Designing an antibody Fv against an LSM domain-containing protein

The target, an LSM domain-containing protein from Acidobacteriota: MSNEAKYLRLLADNKTTIVVHLNGGEEFRGYIEYYDKRFIRLTRRGQPNLFIFKHDIKYLYEESNLPERQTA

The starting Fv, with heavy (H:) and light (L:) chains each numbered sequentially: VH: QVQLQESGAELMKPGASVKLSCKTSGYDFFLSYIEWLKQRPGHGLEWVGEIYPDDGVTKYNEKFKGRATFTADTSSNMAYMQLSSLTTEDSAIYYCARLFLFQLPRMDYWGQGTSVTVSS VL: DIVMTQSPSSLSVSAGEKVTLSCKSSQSLVEGSHKIYLLAWYQQKPGQAPKLLIYGASYRDSGVPDRFTGSGSGTDFTLTISSVQAEDLAVYYCQNLVSNPYTFGAGTKLELK

In silico complex, binder last:
């Protein structure tokens, strides 16, 4: 298992809150319920759960790992 | 661990086509792109474009569209760039790099570069 | 296209000095509700490929020494080297990662006296 796959599994196992930013500009907050080769299943509090195709993801990050919020 | 190994130097004539290769190892292609970059002396780094290897989706810098073609073969961990209609302006070092998308996007691993020389 | 402007074009300093390299973008590099700045810094030593130093404007890549610090917001970014060492002789590039094409600055050449 690659380091990348181990990391994704850790996020899912720990239900770590992530932010997923899509190529179209949409942004979703939740945790990974499960995933496969083509998509992730994102569970969101109080909103519909999502299937997100991996090729639609521009980037993602753990919400708790932001070192500081940047100001203008 | 993560390694991108590029093909050897190319000596080309104007009007020809060249196909460069980038062999990846030490990671899976998911949530990453292969980026292609051009570097000429005195001109810095220029983005040529990218491919998402799992589904073959490509994006090109408009400057190279129609002349550059990216392909990938995930079963062999290979990515390719073909550049056609070569001119002396295409003489450069070409890099492949991984664009990694976990914890913000970054080009974290680069090949060693392939020198392409186009001369009459 | 987002134009990335770096200054100075070259800089000569003594070992142990603090240096600050400037990168300005023609558009804000902010994205998302958490105001992430998608700006990267690279180091390129003679005869080598670029090496990632900083991503997200302020995050050091794994294995990058603490003397390298990225900062800035909006359109104005800096790379600071707190105590320059001999191995830091290189050209430094900043890069837009907000939108295609992913443009680079022209680079700053760091030389040691």
């Amino acid at each position: 298992m690659s380091n990348e796959a181990k990391y994704l599994r850790l996020l899912a196992d720990n239900k770590t809150t992530i932010v997923v930013h899509l190529n179209g500009g949409e942004e979703f907050r939740g945790y990974i319920e499960y995933y496969d080769k083509r998509f992730i299943r994102l569970t969101r509090r109080g909103q519909p759960n999502l299937f997100i195709f991996k090729h639609d993801i521009k980037y993602l990050y753990e919400e708790s790992n932001l070192p500081e919020r940047q100001t203008a | 661990q993560v390694q991108l190994q590029e093909s050897g130097a190319e000596l080309m004539k104007p009007g020809a086509s060249v196909k460069l290769s980038c062999k990846t190892s030490g990671y899976d292609f998911f949530l990453s792109y292969i980026e292609w970059l051009k570097q000429r002396p005195g001109h810095g780094l220029e983005w040529v474009g990218e491919i998402y290897p799992d589904d073959g989706v490509t994006k090109y810098n408009e400057k190279f569209k129609g002349r550059a073609t990216f392909t990938a073969d995930t079963s062999s961990n290979m990515a390719y760039m073909q550049l056609s209609s070569l001119t002396t302006e295409d003489s450069a070092i070409y890099y492949c790099a991984r664009l990694f998308l976990f914890q913000l996007p970054r080009m974290d691993y680069w090949g060693q570069g392939t020198s392409v020389t186009v001369s009459s | 296209d987002i134009v990335m402007t770096q200054s100075p074009s070259s800089l000569s300093v003594s070992a142990g000095e603090k240096v600050t390299l400037s990168c300005k973008s023609s558009q804000s590099l902010v994205e998302g509700s958490h105001k992430i700045y998608l700006l990267a810094w690279y180091q390129q030593k003679p005869g080598q490929a670029p090496k990632l130093l900083i991503y997200g404007a302020s995050y050091r890549d794994s294995g990058v020494p603490d003397r390298f610090t990225g900062s800035g917001s909006g359109t104005d970014f800096t790379l600071t080297i707190s105590s320059v060492q001999a191995e830091d002789l290189a050209v430094y590039y900043c890069q837009n990662l907000v939108s295609n094409p992913y443009t680079f600055g022209a680079g700053t050449k760091l030389e040691l006296k």

All structures and effects on binding described here are computational predictions, not laboratory measurements.

1. What happens when the starting design, our first baseline, receives L:S33G/L:V98A? It ranks worse. In CDR-L1, L:S33 hydrogen-bonds to target E27 through its side chain and backbone, whereas glycine makes no lasting contact. In CDR-L3, alanine preserves the backbone hydrogen bond from L:V98 to target K58. The lost serine is therefore the likelier cause, although the pair does not isolate it.

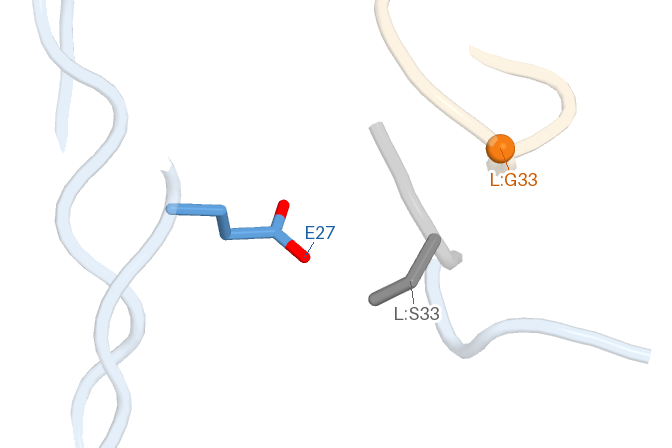
L:S33G is shown beside target E27, with the old side chain in gray, the new in orange and the target in blue. Throughout, dashed lines are the polar contacts of just the one model drawn; the text counts only contacts that most of the models share.

2. Does L:Y59I, in CDR-L2, make a difference? Predicted binding stays about the same, and the baseline is kept. The tyrosine rests against P67 in the target's tail, and isoleucine does likewise, suggesting that this nonpolar contact needs no aromatic ring.

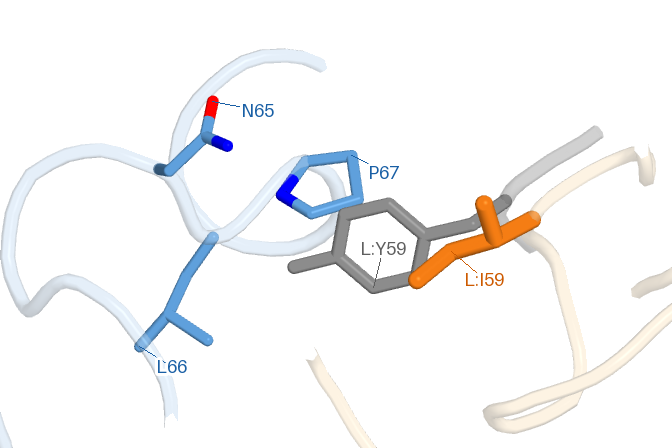
L:Y59I is shown with target N65, L66 and P67.

3. How does H:D28Y/H:L104D fare? The pair is predicted to diminish binding. In CDR-H1, tyrosine trades a hydrogen bond to target S2 for packing against M1 and S2. In CDR-H3, H:L104 lies against target Y59 and Y61 and pairs its backbone with L60. Aspartate abandons all of this for a salt bridge to target R69, and H:Q103 loses its bonds to target E62. The new charge pair may be poor compensation for a loosened hold on the strand.

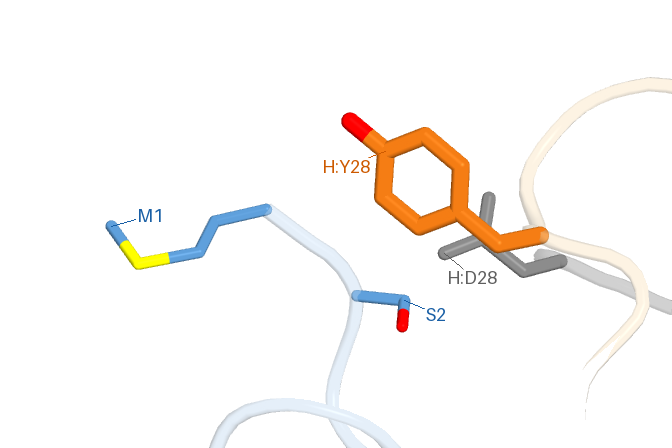
H:D28Y appears beside target M1 and S2.

4. What should we expect from H:Y27R/L:Y59M? These substitutions are predicted to be harmless, but bring no gain and are not kept. H:Y27 in CDR-H1 only grazes target E4, and arginine finds no stable partner despite its complementary charge. Methionine takes over the light chain's contact with target P67.

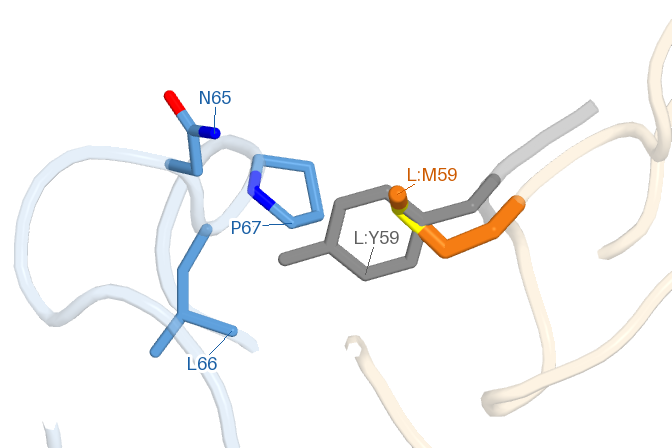
Target N65, L66 and P67 are drawn around L:Y59M.

5. Where does L:G32S/L:I36F leave us? With a design expected to be a weaker binder. Serine loses the glycine's faint contact with target H21 and E27. Phenylalanine keeps the isoleucine's packing against target Y61 and L66 and adds Y59, but H:Q103 no longer bonds to target E62. Extra bulk in CDR-L1 may shift the neighbouring CDR-H3, though either substitution could be responsible.

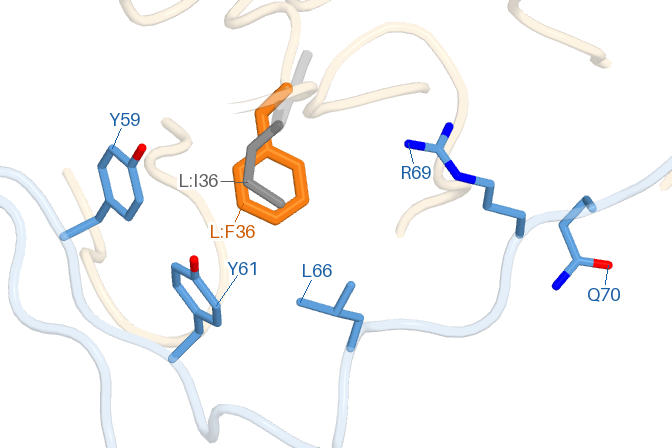
L:I36F is shown among target Y59, Y61, L66, R69 and Q70.

6. What does a negative charge in CDR-L1, L:Y37D, do? The ranking hardly moves. The tyrosine has no persistent target contact, while aspartate forms a salt bridge with target R69. That arginine lies in the tail, where mobility and competing water could make a charge pair worth little. The baseline stays.

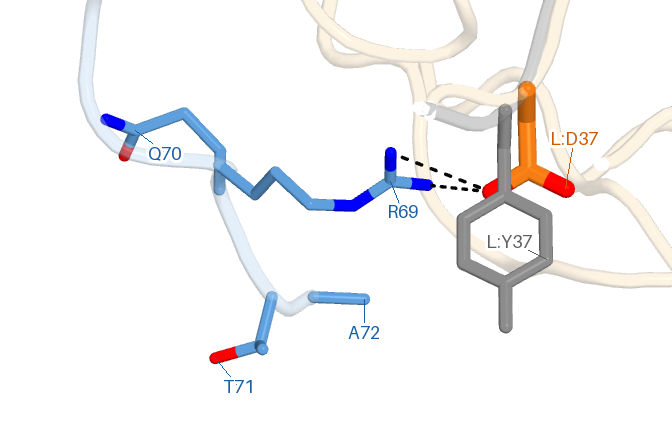
L:Y37D appears with target R69, Q70, T71 and A72.

7. And what of L:G32K/L:Y59T? It ranks far worse. The complex cannot be modelled reliably, so there are no new contacts to interpret. The original glycine sits close to target H21 and E27, and lysine might crowd that spot or distort CDR-L1. A cost from threonine, replacing the tyrosine beside target P67, cannot be excluded.

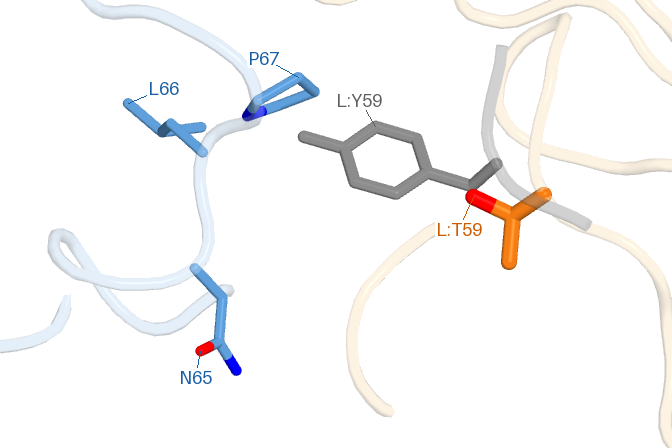
L:Y59T is drawn with target N65, L66 and P67.

8. How does the design respond to H:D55E/L:L38R? The combination is predicted to be harmful. Glutamate in CDR-H2 retains the hydrogen bond and packing with target H55, and arginine in CDR-L1 still meets target Y59. Nearby, however, H:L104 loses contact with target Y59 and H:Q103 with target Y61. A long, charged side chain in place of leucine plausibly disturbs this hydrophobic cluster.

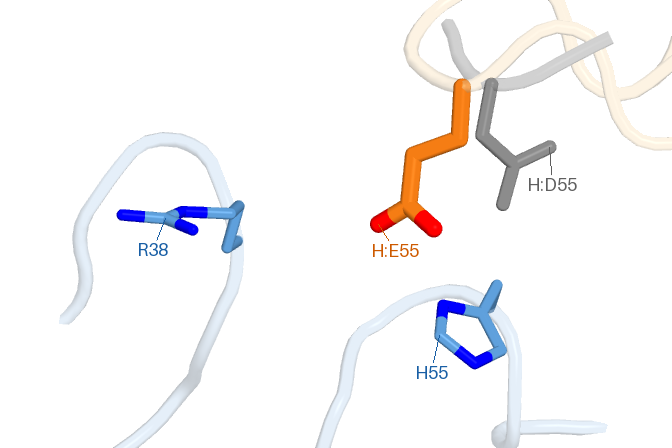
H:D55E is shown beside target R38 and H55.

9. What follows from L:G32S/L:H34T, both in CDR-L1? A much weaker binder is expected. L:H34 lies against target Y61, E63 and L66 and hydrogen-bonds to E63. The shorter threonine keeps Y61 but otherwise turns to target Y59, while serine again holds nothing. H:Q103 also loses hydrogen bonds to target Y7 and E62. Histidine's reach may matter, but so may the glycine, which is also replaced in rounds 5 and 7.

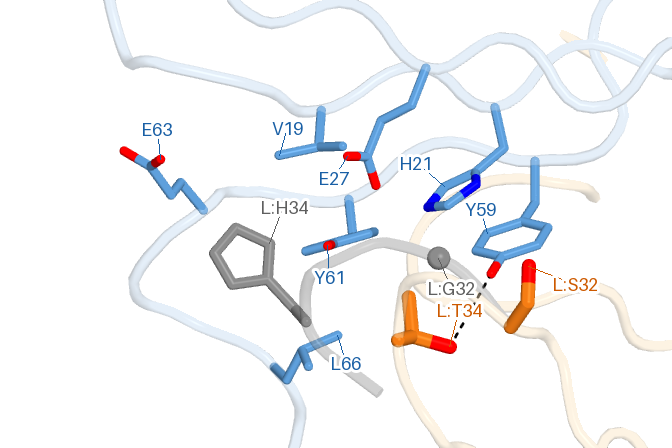
L:G32S/L:H34T appears among target V19, H21, E27, Y59, Y61, E63 and L66.

10. Does removing a hydroxyl with L:Y59F matter? The substitution is predicted to be neutral and is not adopted. Phenylalanine covers target P67 as tyrosine does, so the hydroxyl appears to contribute little.

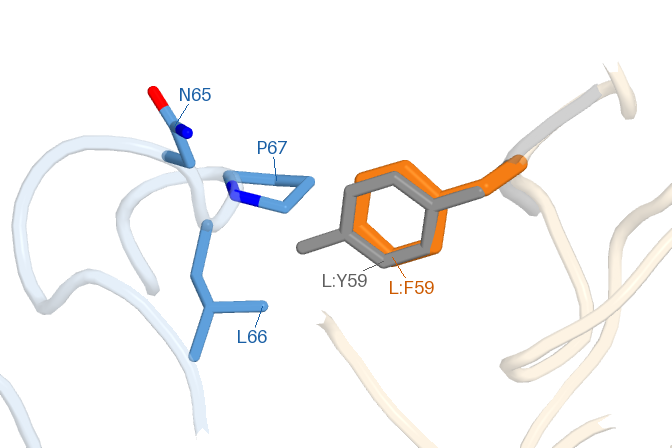
L:Y59F is shown near target N65, L66 and P67.

11. What comes of exchanging rings through H:Y52H/L:Y37F? The design ranks about level with the baseline, which stands. In CDR-H2, histidine maintains the tyrosine's packing against target K54 and H55. In CDR-L1, phenylalanine merely brushes target R69 from a previously idle position. Both rings seem to be adequate stand-ins.

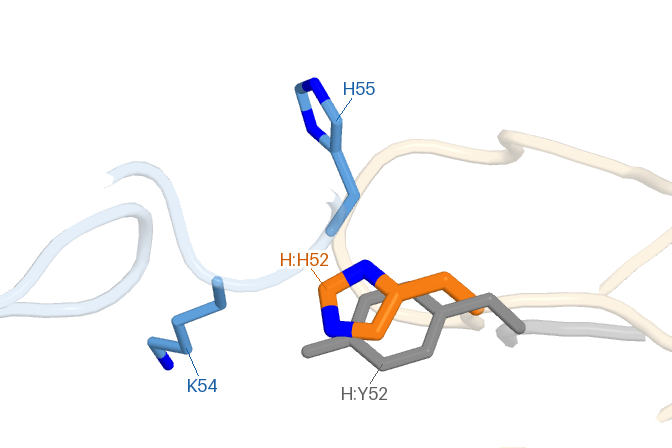
H:Y52H is drawn beside target K54 and H55.

12. How does L:L38K do on its own? It is predicted to diminish binding sharply. Leucine packs against target Y59, and with lysine no dependable arrangement of the complex emerges. Here the effect belongs to a single substitution. Together with the arginine in round 8, it suggests that positive charge is costly at this site, perhaps because it must shed water to fit beside the aromatic ring.

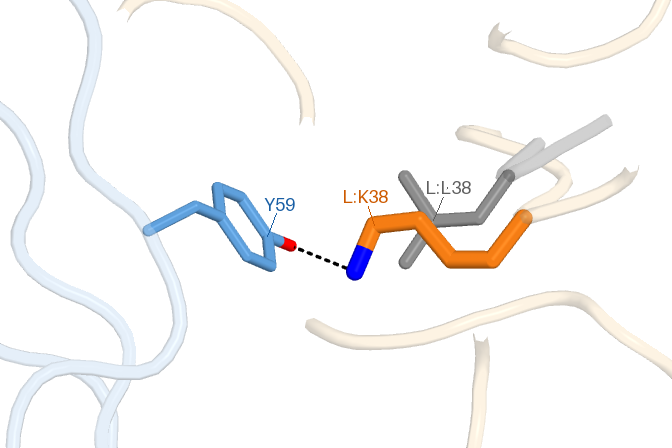
L:L38K is shown with target Y59.

13. What about positive charges elsewhere, with H:L31R/L:Y59K? This design ranks worse. H:L31 in CDR-H1 nestles against target K54 and I57, whereas arginine settles on nothing, and new packing from H:F29 to target L8 and Y35 does not rescue the design. Lysine still touches target P67, which makes the missing leucine the more likely explanation.

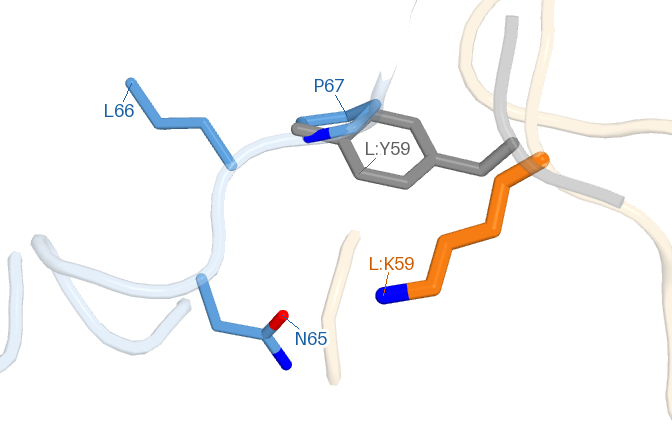
L:Y59K appears beside target N65, L66 and P67.

14. Which way does L:E31T/L:G32F move the design? It is predicted to be very harmful. L:E31 forms a salt bridge with target K58, hydrogen-bonds to Y59 and packs against H21; threonine only leans on Y59. Phenylalanine scarcely reaches target H21, and L:S33 loses its backbone bond to target E27. Fresh light-chain contacts with target R69, Q70 and T71 apparently cannot replace the grip of CDR-L1 on the strands.

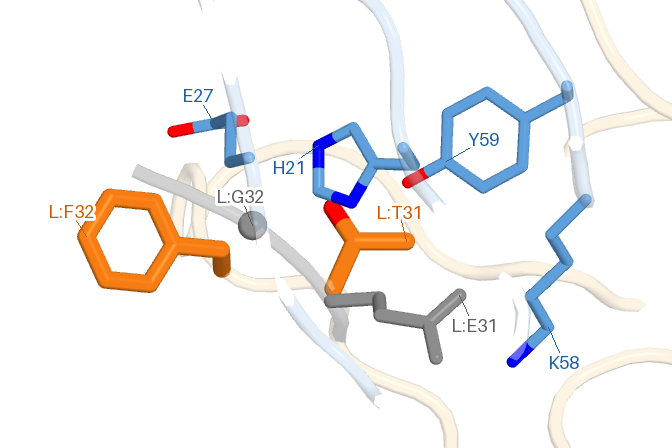
L:E31T/L:G32F is drawn with target H21, E27, K58 and Y59.

15. What is the effect of H:Q103L/L:Y59L? The result is expected to be a weaker binder. In CDR-H3, glutamine hydrogen-bonds to target Y7 and E62 and packs against Y7 and Y61. Leucine, lacking the amide, retains only the backbone pairing with target L60. The light-chain leucine preserves contact with target P67, as the tolerated isoleucine and methionine do, so suspicion falls on H:Q103L.

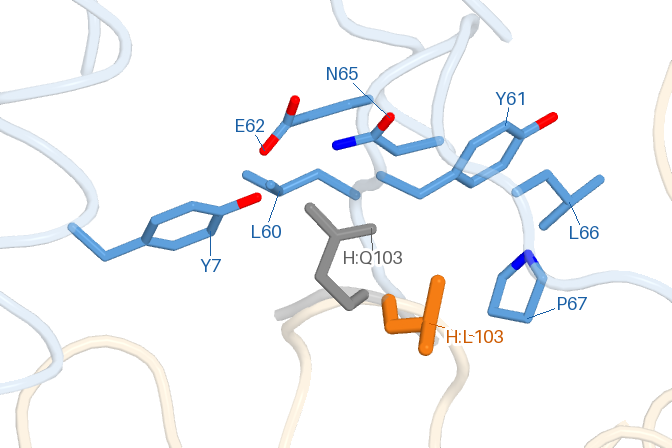
H:Q103L is shown among target Y7, L60, Y61, E62 and N65 to P67.

16. How does H:Q103G/L:E31H compare? It is predicted to boost binding and becomes the new baseline. Glycine, like leucine, keeps only the backbone pairing with target L60. Histidine gives up the salt bridge to target K58 but packs across H21, K58 and Y59, still hydrogen-bonding to Y59. New hydrogen bonds join H:Y33 to target N23 and the L:L97 backbone to target K58, while L:H34 stops packing against target E63. The histidine ring may suit this aromatic patch, and glycine may let CDR-H3 settle where leucine adds unproductive bulk. Neither can be credited alone.

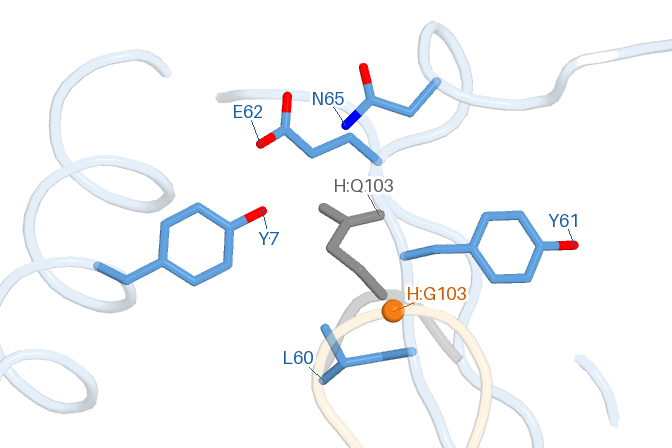
H:Q103G appears with target Y7, L60, Y61, E62 and N65.

17. What does L:Y59F do on this new baseline? Predicted binding is again essentially unchanged, so tyrosine stays. The contact with target P67 persists. Elsewhere H:F30 gains packing against target A5 and H:Y33 loses its bond to target N23, with no evident net effect.

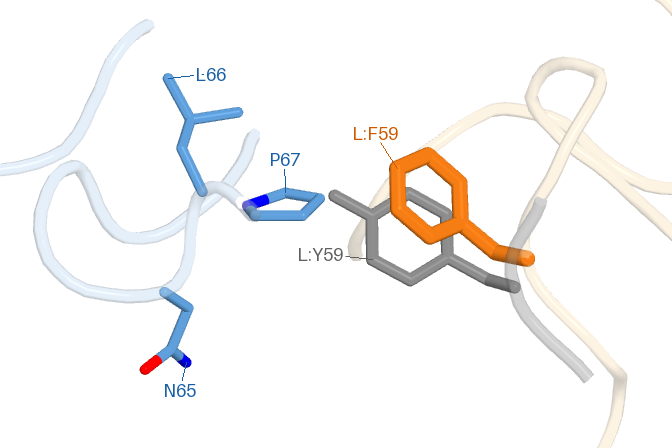
Target N65, L66 and P67 are drawn around L:Y59F.

18. And what happens with H:Y52F in CDR-H2? It ranks better and is carried forward. Phenylalanine packs against target K54 and H55 just as tyrosine does. The differences appear in CDR-H1: H:D28 gains hydrogen bonds with target E4 and A5, while H:F30 leaves target L8 and K54, and H:L31 leaves target I57. Shedding a hydroxyl with no target partner may make the ring easier to bury, but the contacts do not clearly explain the gain.

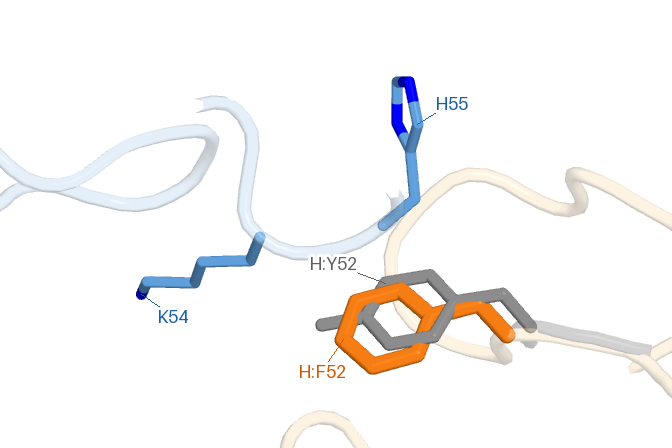
H:Y52F is shown beside target K54 and H55.

The best design overall carries H:Y52F/H:Q103G/L:E31H, ranks far better than the start and has a confidently predicted interface: VH: QVQLQESGAELMKPGASVKLSCKTSGYDFFLSYIEWLKQRPGHGLEWVGEIFPDDGVTKYNEKFKGRATFTADTSSNMAYMQLSSLTTEDSAIYYCARLFLFGLPRMDYWGQGTSVTVSS VL: DIVMTQSPSSLSVSAGEKVTLSCKSSQSLVHGSHKIYLLAWYQQKPGQAPKLLIYGASYRDSGVPDRFTGSGSGTDFTLTISSVQAEDLAVYYCQNLVSNPYTFGAGTKLELK

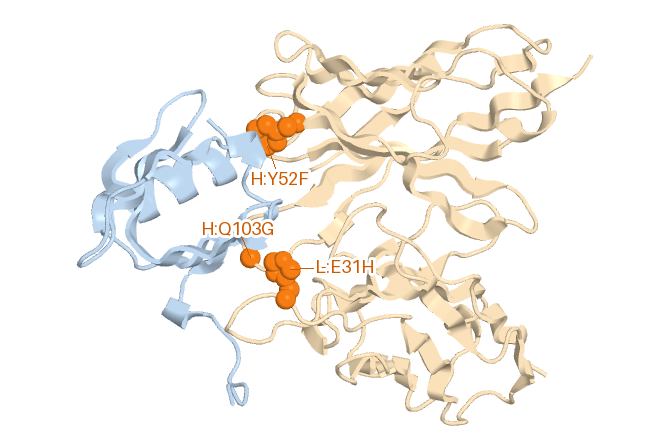
The whole final complex is shown with the target in pale blue, the binder in pale orange and the side chains that differ from the start as orange spheres.

So what does this target want from a binder? The predictions favor a hold on its strand from K58 to Y61. CDR-H3 pairs its backbone with target L60 through H:L101 and H:G103, while H:F102 lies against the helix bearing target E4, Y7 and L8, and H:R98 forms a salt bridge with E4. Nonpolar side chains at H:L101, H:L104, H:P105 and L:L38 surround target Y59. Histidine at L:31 is favored in combination with glycine at H:103, within a CDR-L1 that keeps the small L:G32, the hydrogen-bonding L:S33 and the ring of L:H34. Around target K54 and H55, the preference is for leucine at H:31 and phenylalanine at H:52.

The predictions argue most directly against positive charge at L:38. Paired substitutions also caution against charge at H:104 or H:31, leucine at H:103, threonine at L:31 or L:34, and enlarging L:G32. The target's tail appears to offer little: several hydrophobic side chains serve equally beside P67, and a salt bridge to R69 brings no predicted gain.